# A minibinder against plastocyanin, replacement by replacement

The target was plastocyanin from Sulfitobacter.

Target sequence: MPTTFHKAAATFATVTLATSGSAVLAQTHDVMVLDQAFFPAVIYVDAGDTITFTNSSESSRTITAADKSWESEALSQGSSFSYVVDRSSSLVFTSSAGQGDGPYEGTISFDEPPLSE

Starting binder sequence: SREAYEALMGYFYEKLVFYLSKHHSLSEEDKAEIRGLIQEIDDLLEKNDFGKEIRIGLNIAKSDFQELLKQ

Modelled complex:
């Protein structure tokens, strides 16, 4: 029996229900800090939501708002930092350079889905 | 849409969490599943005209799955 993820498409609808979550209050958005990128790189939020950055890279990293209004502590691998967004929040944040890696950016967006209008 | 973006990114987010937590202990079955995930991303990118944000996210996930296979 192949161990490939052939059933991923067949269970896509089920996974969608599980990944939709049930959070009704202010939402928490999980972001992975990777060796060369944030994942997801764009975070769609509403004011009052929380972004939780988890350092999954092999280097210690600091997450900093582009306008310097906030900055995490140095995050070791596996550590997390949470930031509560508001409408005055910087829309861009960066990760410090890691060992052999350059800095990279992520983006916060308050936009509604454009195609639903 | 925001919902479609979050569903697709969330799916690969959970896969990355799982395999990154095992990165020094990947079995041959794990590596086969990771190669399958990479193929799934390639298929999605080939078959769909996604916007910039989804394409960036899928390529980030693919790059990290590829790095895991170098273990």
């Amino acid at each position: 029996m192949p161990t490939t993820f052939h059933k991923a498409a067949a269970t896509f609808a089920t996974v969608t229900l599980a990944t939709s979550g049930s959070a009704v209050l202010a939402q928490t958005h999980d972001v992975m800090v990777l060796d060369q990128a944030f994942f997801p790189a764009v975070i769609y939020v509403d004011a009052g939501d929380t972004i939780t950055f988890t350092n999954s890279s092999e280097s210690s990293r600091t997450i900093t708002a582009a306008d310097k209004s906030w900055e995490s502590e140095a995050l070791s691998q596996g550590s997390s930092f949470s930031y509560v967004v508001d409408r005055s929040s910087s829309l861009v944040f960066t990760s410090s350079a890691g060992q052999g890696d350059g800095p990279y950016e992520g983006t916060i967006s308050f936009d509604e889905p454009p195609l639903s209008e | 849409s925001r919902e479609a973006y979050e569903a697709l990114m969330g799916y690969f987010y959970e896969k990355l969490v799982f395999y990154l937590s095992k990165h020094h202990s990947l079995s041959e079955e794990d590596k086969a599943e990771i190669r399958g995930l990479i193929q799934e991303i390639d298929d999605l990118l080939e078959k769909n005209d996604f916007g910039k944000e989804i394409r960036i996210g899928l390529n980030i996930a693919k790059s990290d799955f590829q790095e895991l296979l170098k273990q």

Every structure and effect on binding described here came from computation, not experiment.

## Step 1: Y to V at position 5

Per the model, replacing Y with V at binder position 5 moved binding sharply downward from the starting design, which remained the reference (the best design so far). Binder Y5, in helix 1, had rested against target P40, V42 and Y44 and hydrogen-bonded to the V42 backbone. The variant could not be placed reliably, plausibly because valine lacks tyrosine's reach and hydroxyl.

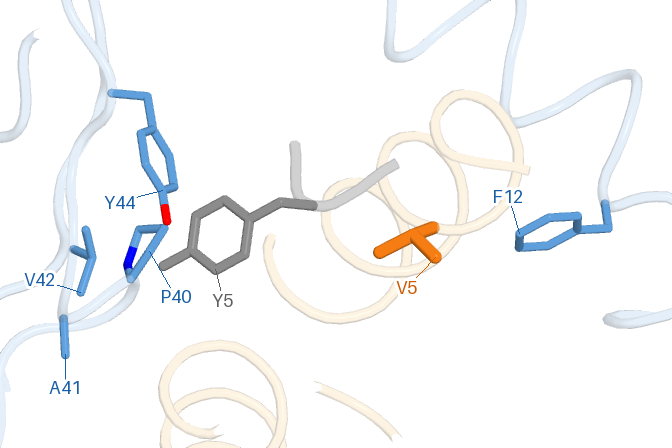
Y to V at position 5, laid onto the reference pose, with the old side chain gray, the new one orange and target F12, P40, A41, V42 and Y44 blue. In every panel, a dashed line is a polar contact in that particular model; a bond that most other predictions lack is treated as absent in the text.

## Step 2: E to T at position 29, E to M at position 40

In the modelled complex, this variant bound far less favorably than the reference and was dropped. Neither glutamate, both in binder helix 2, had steadily touched the target, so the contacts did not explain why no dependable pose emerged.

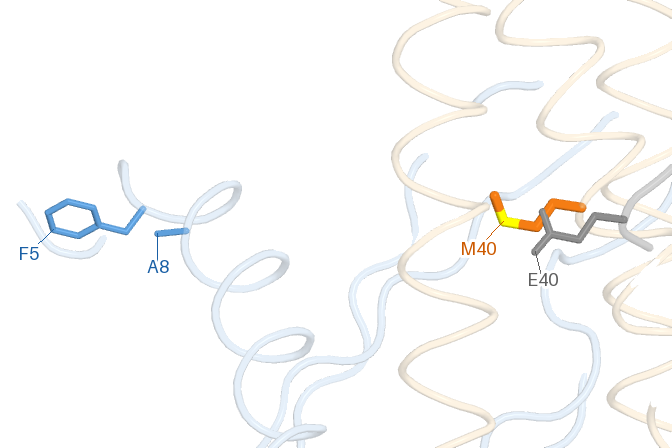
E to M at position 40, with target F5 and A8.

## Step 3: E to G at position 6, L to R at position 37

These replacements greatly weakened predicted binding and were discarded. Binder E6 had only grazed target H29 and Y44, and binder L37 had no lasting contact, yet the pose became uncertain. Glycine may have loosened helix 1, or arginine disturbed packing around helix 2; the pair could not separate these possibilities.

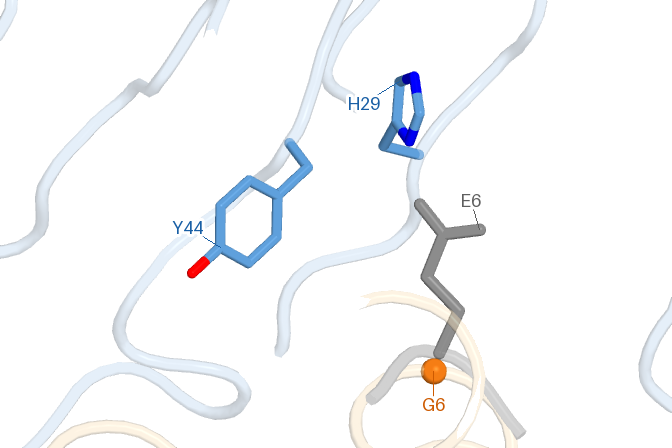
E to G at position 6, laid onto the reference pose, with target H29 and Y44.

## Step 4: S to F at position 1, R to L at position 2

Against the reference, this pair was computed to be far worse and was rejected. Binder S1 had brushed target P113, while binder R2 lay against target Y44 and P113 and formed a salt bridge with D46. The variant had no reliable pose. Losing the charge may have mattered, but so may the added ring.

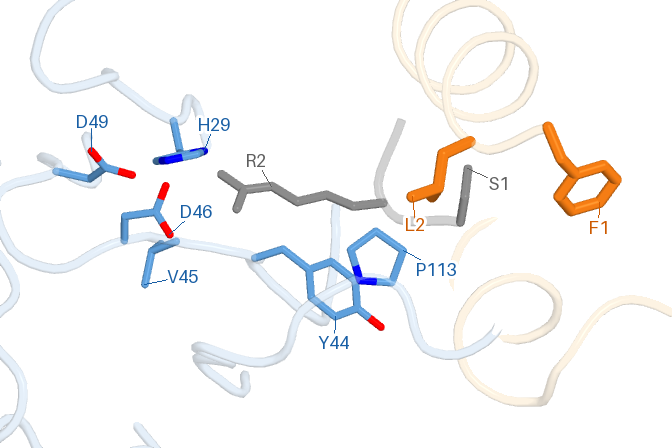
S to F at position 1 and R to L at position 2, laid onto the reference pose, with target H29, Y44, V45, D46, D49 and P113.

## Step 5: H to R at position 23

The model suggested that this replacement enhanced recognition of the target, and the variant became the reference. H23, in a binder loop, had scarcely reached target E58. Arginine, longer and positively charged, lay along E58, formed a salt bridge with it and hydrogen-bonded to the target S56 backbone, which probably explained the gain.

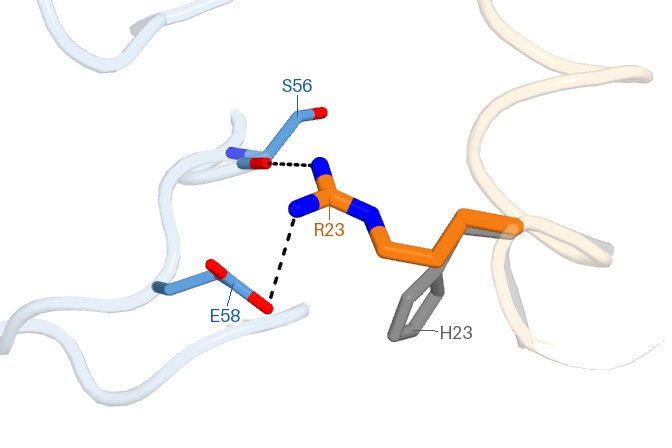
H to R at position 23, with target S56 and E58.

## Step 6: R to L at position 23, I to V at position 60

This pair was predicted to be detrimental to binding and was not kept. Binder L23 lost arginine's links to target S56 and E58, whereas binder V60, in helix 3, still met target A37 and F39. That pointed toward position 23 without isolating it.

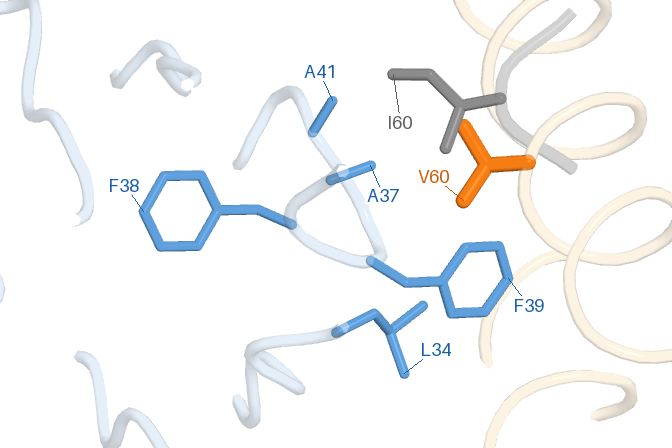
I to V at position 60, with target L34, A37, F38, F39 and A41.

## Step 7: I to M at position 54

Modelled binding moved neither up nor down to any real extent, so the reference stood. Binder I54, in helix 3, had leaned on target L115, and methionine let that contact go. It appeared dispensable here, although binder R2 also traded a hydrogen bond with target E112 for one with the Y44 backbone.

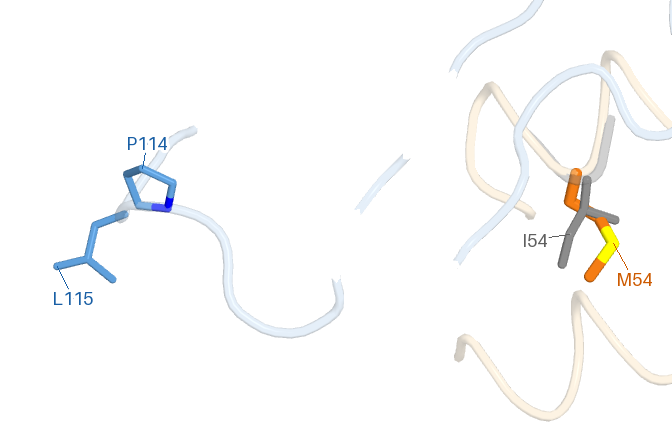
I to M at position 54, with target P114 and L115.

## Step 8: I to H at position 54, A to S at position 61

In the computed complex, this variant bound much less favorably and was set aside. Binder I54 and A61 had touched target L115 and F39, respectively, and no trustworthy pose remained. Both replacements put polar groups opposite hydrophobic partners, a plausible cost that could not be assigned to either alone.

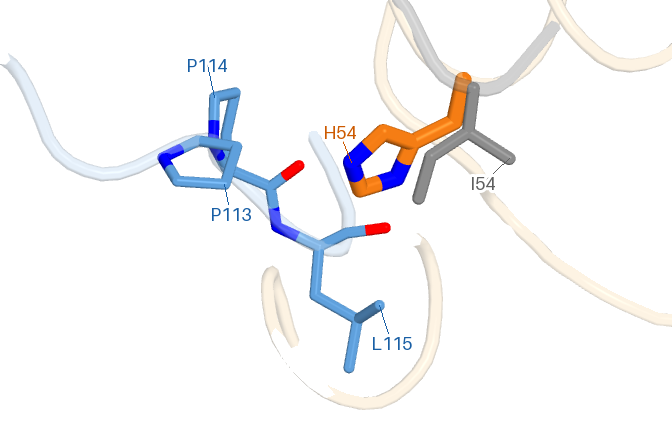
I to H at position 54, laid onto the reference pose, with target P113, P114 and L115.

## Step 9: I to L at position 60

This replacement severely weakened predicted binding, so isoleucine stayed. Binder I60 had contacted target A37 and F39, but leucine kept only A37. Binder F12 also lost target F39, and binder D64 lost target L34. Because the two side chains are isomers, the fit seemed to depend on where they branch.

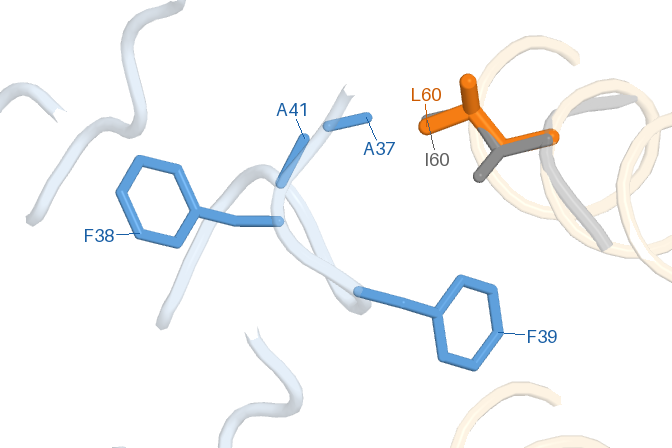
I to L at position 60, with the old binder laid onto the new pose beside target A37, F38, F39 and A41.

## Step 10: R to Y at position 2

The computed comparison came out worse, leaving the reference unchanged. Tyrosine preserved contact with target Y44 and P113, but the salt bridge to D46 and hydrogen bonds to V45 and E112 disappeared. A neutral ring apparently could not make up for those polar interactions.

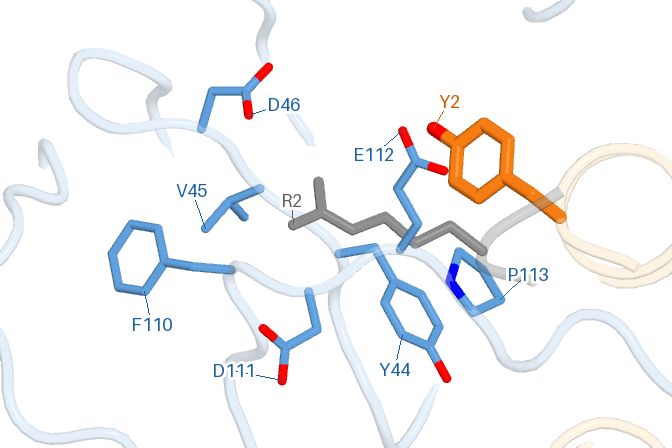
R to Y at position 2, with target Y44, V45, D46, F110, D111, E112 and P113.

## Step 11: A to V at position 61

The model suggested that this replacement hardly affected recognition, and it was not adopted. Valine touched target F39 as alanine had, while binder F12 lost contact with that ring. A slightly larger hydrophobic group seemed tolerated without adding anything.

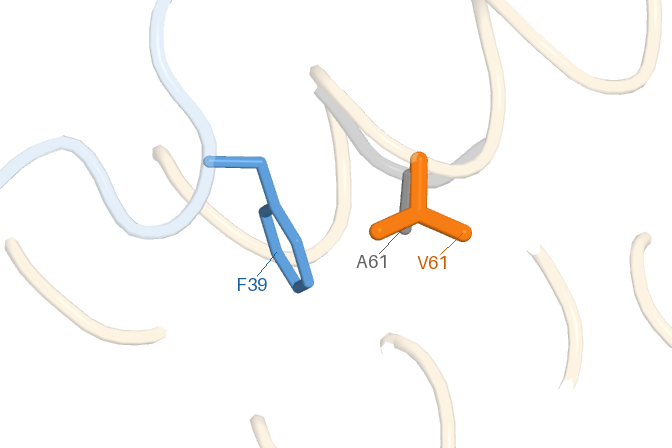
A to V at position 61, with target F39.

## Step 12: D to V at position 64

This replacement was predicted to benefit binding and entered the reference. Both residues sat in helix 3 against target L34, but valine offered that leucine a hydrophobic partner in place of a charge, a likely reason for the gain. Elsewhere, binder H24 gained a hydrogen bond to target E58, and binder R2 lost contact with target E112 and P113.

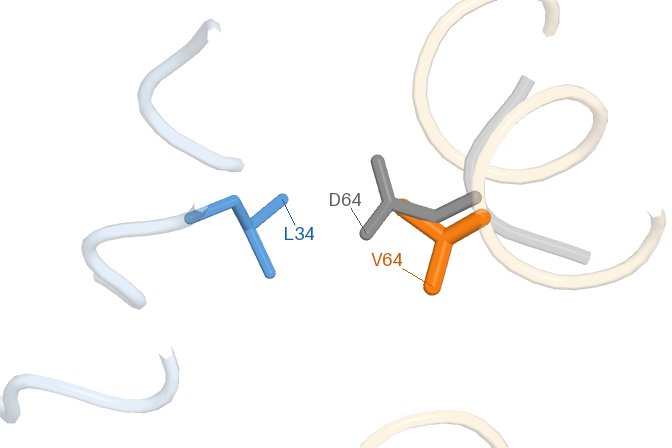
D to V at position 64, with target L34.

## Step 13: R to I at position 2

Per the model, binding stayed about level, and arginine was retained. In this reference, binder R2 only rested against target Y44, which isoleucine did too. With no steady salt bridge to lose, removing the charge presumably cost less than in step 10.

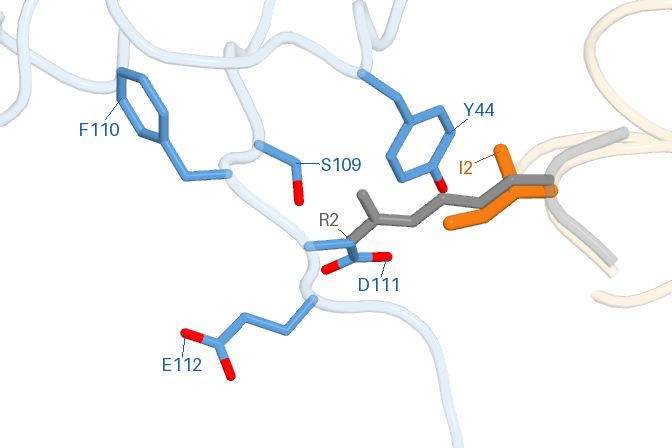
R to I at position 2, with target Y44, S109, F110, D111 and E112.

## Step 14: L to V at position 16, G to F at position 57

As modelled, this variant bound far less favorably and was dropped. Binder V16 kept leucine's partners, target M32 and F39. Binder G57 had merely skimmed target F39, whereas phenylalanine pressed on F39 and P40. The pose shifted: binder R2 lost target Y44, and binder Y5 lost target P40 and its hydrogen bond to V42. The new ring may have displaced the binder, though neither replacement was tested alone.

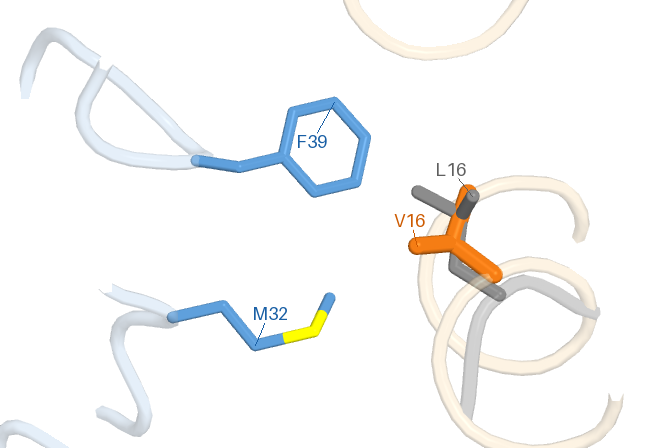
L to V at position 16, with the old binder laid onto the new pose beside target M32 and F39.

## Step 15: V to K at position 17, E to P at position 53

Together these replacements strengthened predicted binding, and both joined the reference. Binder position 17 only grazed target M32 before and after. Binder E53 had touched target V42, while proline, in helix 3, also reached Y44 and P114. Binder R2 gained a hydrogen bond to the target V45 backbone and contact with P113, and binder Y5 moved its packing from target P40 and V42 toward P113. Proline's nonpolar ring plausibly suited this patch, but its contribution was not isolated.

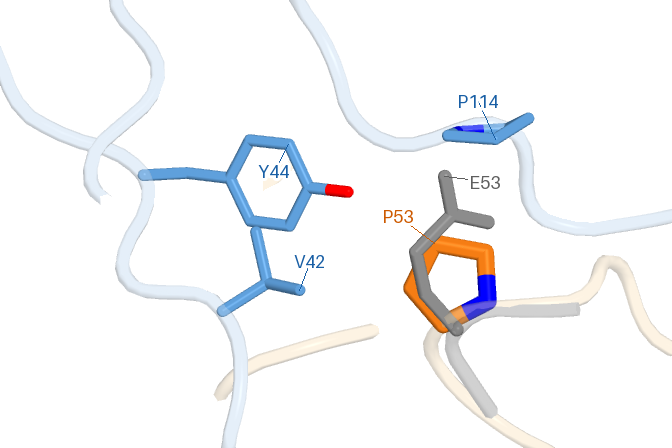
E to P at position 53, with target V42, Y44 and P114.

## Step 16: Y to V at position 5

Against the updated reference, this replacement was computed to be far worse and was rejected. Valine kept tyrosine's contacts with target Y44 and P113 and added L115, but lost the hydrogen bond to the V42 backbone. Even a new salt bridge from binder R55 to target E117 did not compensate, and binder R2 lost its bridge to target E112. As in step 1, tyrosine's reach and hydroxyl seemed important.

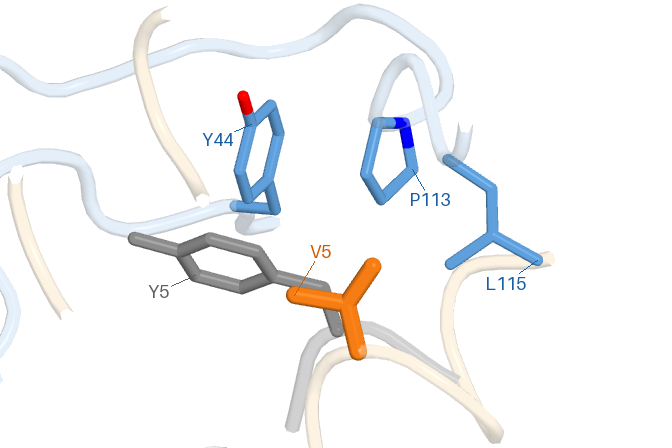
Y to V at position 5, with the old binder laid onto the new pose beside target Y44, P113 and L115.

## Step 17: S to K at position 21

The model indicated essentially no effect on recognition, and serine stayed. Neither side chain at this helix 1 position made lasting contact with the target, consistent with the level result.

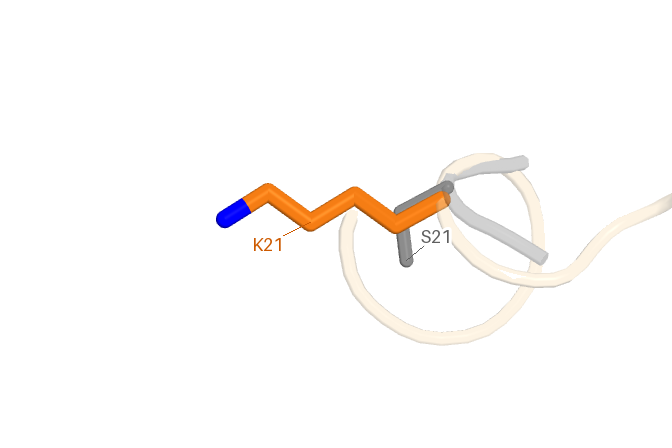
S to K at position 21, with no target residue near enough to draw.

## Step 18: R to K at position 2, F to V at position 12

This pair was predicted to be roughly neutral for binding and was not carried forward. Lysine preserved the salt bridges to target D46 and E112 but lost arginine's hydrogen bonds to the V45, F110 and D111 backbones. Binder V12 still met target F39 and also touched the target's own F12, while binder A61 lost target F39. The retained charge and packing may have been enough.

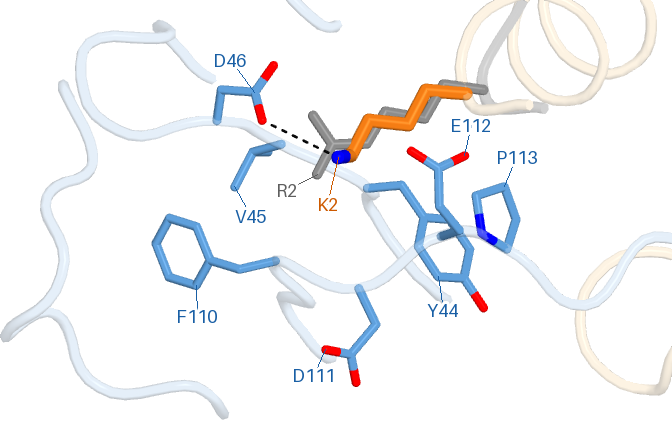
R to K at position 2, with the old binder laid onto the new pose beside target Y44, V45, D46, F110, D111, E112 and P113.

## Step 19: F to E at position 12

Modelled binding barely moved, so the reference held. Glutamate lay against target F39 as phenylalanine had, although binder R2 lost its salt bridge to target E112. This helix 1 position apparently did not need an aromatic ring.

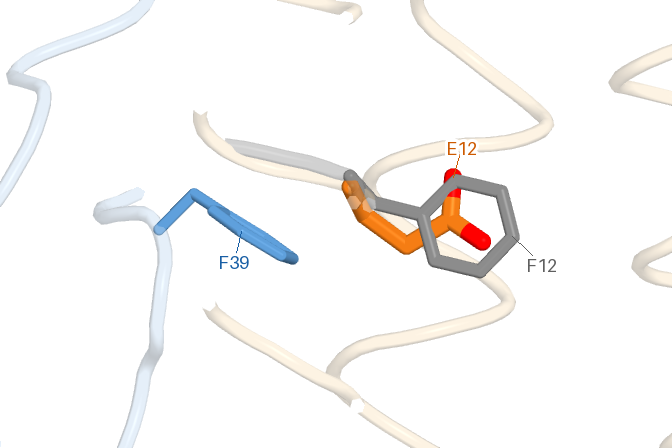
F to E at position 12, with target F39.

## The resulting design and the target's preferences

The best design came from step 15 and was predicted to bind far better than the start. It carried V to K at position 17, H to R at position 23, E to P at position 53 and D to V at position 64, and its interface was modelled with confidence.

Final sequence: SREAYEALMGYFYEKLKFYLSKRHSLSEEDKAEIRGLIQEIDDLLEKNDFGKPIRIGLNIAKSVFQELLKQ

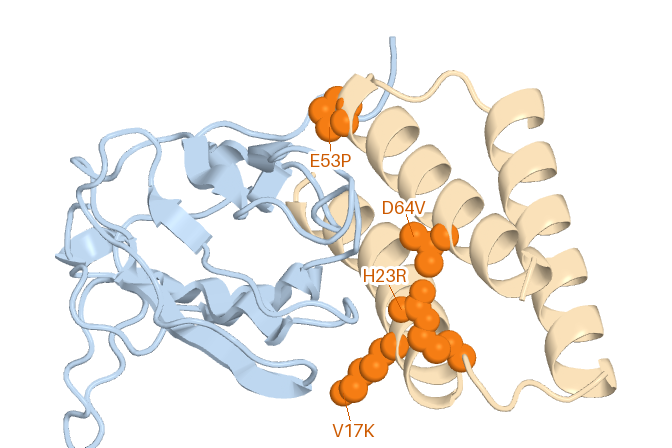
The final complex, with the target pale blue, the binder pale orange and side chains that differ from the start as orange spheres.

The predictions favored a largely hydrophobic binder face over target M32, L34, A37, F39 and P40. Binder M9, Y13 and L16 supplied part of it, though none was varied alone. Along helix 3, they favored isoleucine over leucine at position 60, a small nonpolar residue at 61 and valine over aspartate at 64. Proline at 53, beside target V42, Y44 and P114, was supported only in combination with lysine at 17.

Around that face, the predictions favored three polar anchors: binder Y5 bonded to the target V42 backbone, binder R23 paired with target E58, and arginine or lysine at binder position 2 near target D46 and E112. That last charge seemed to matter only where it formed salt bridges. Binder positions 12 and 21 tolerated the replacements tried.

The clearest predicted changes to avoid were valine at binder position 5 and leucine at 60, with a smaller penalty for tyrosine at 2. Paired replacements also cautioned, less directly, against bulk at 57, polar groups at 54 and 61, and assuming that helix positions with little target contact were free to change.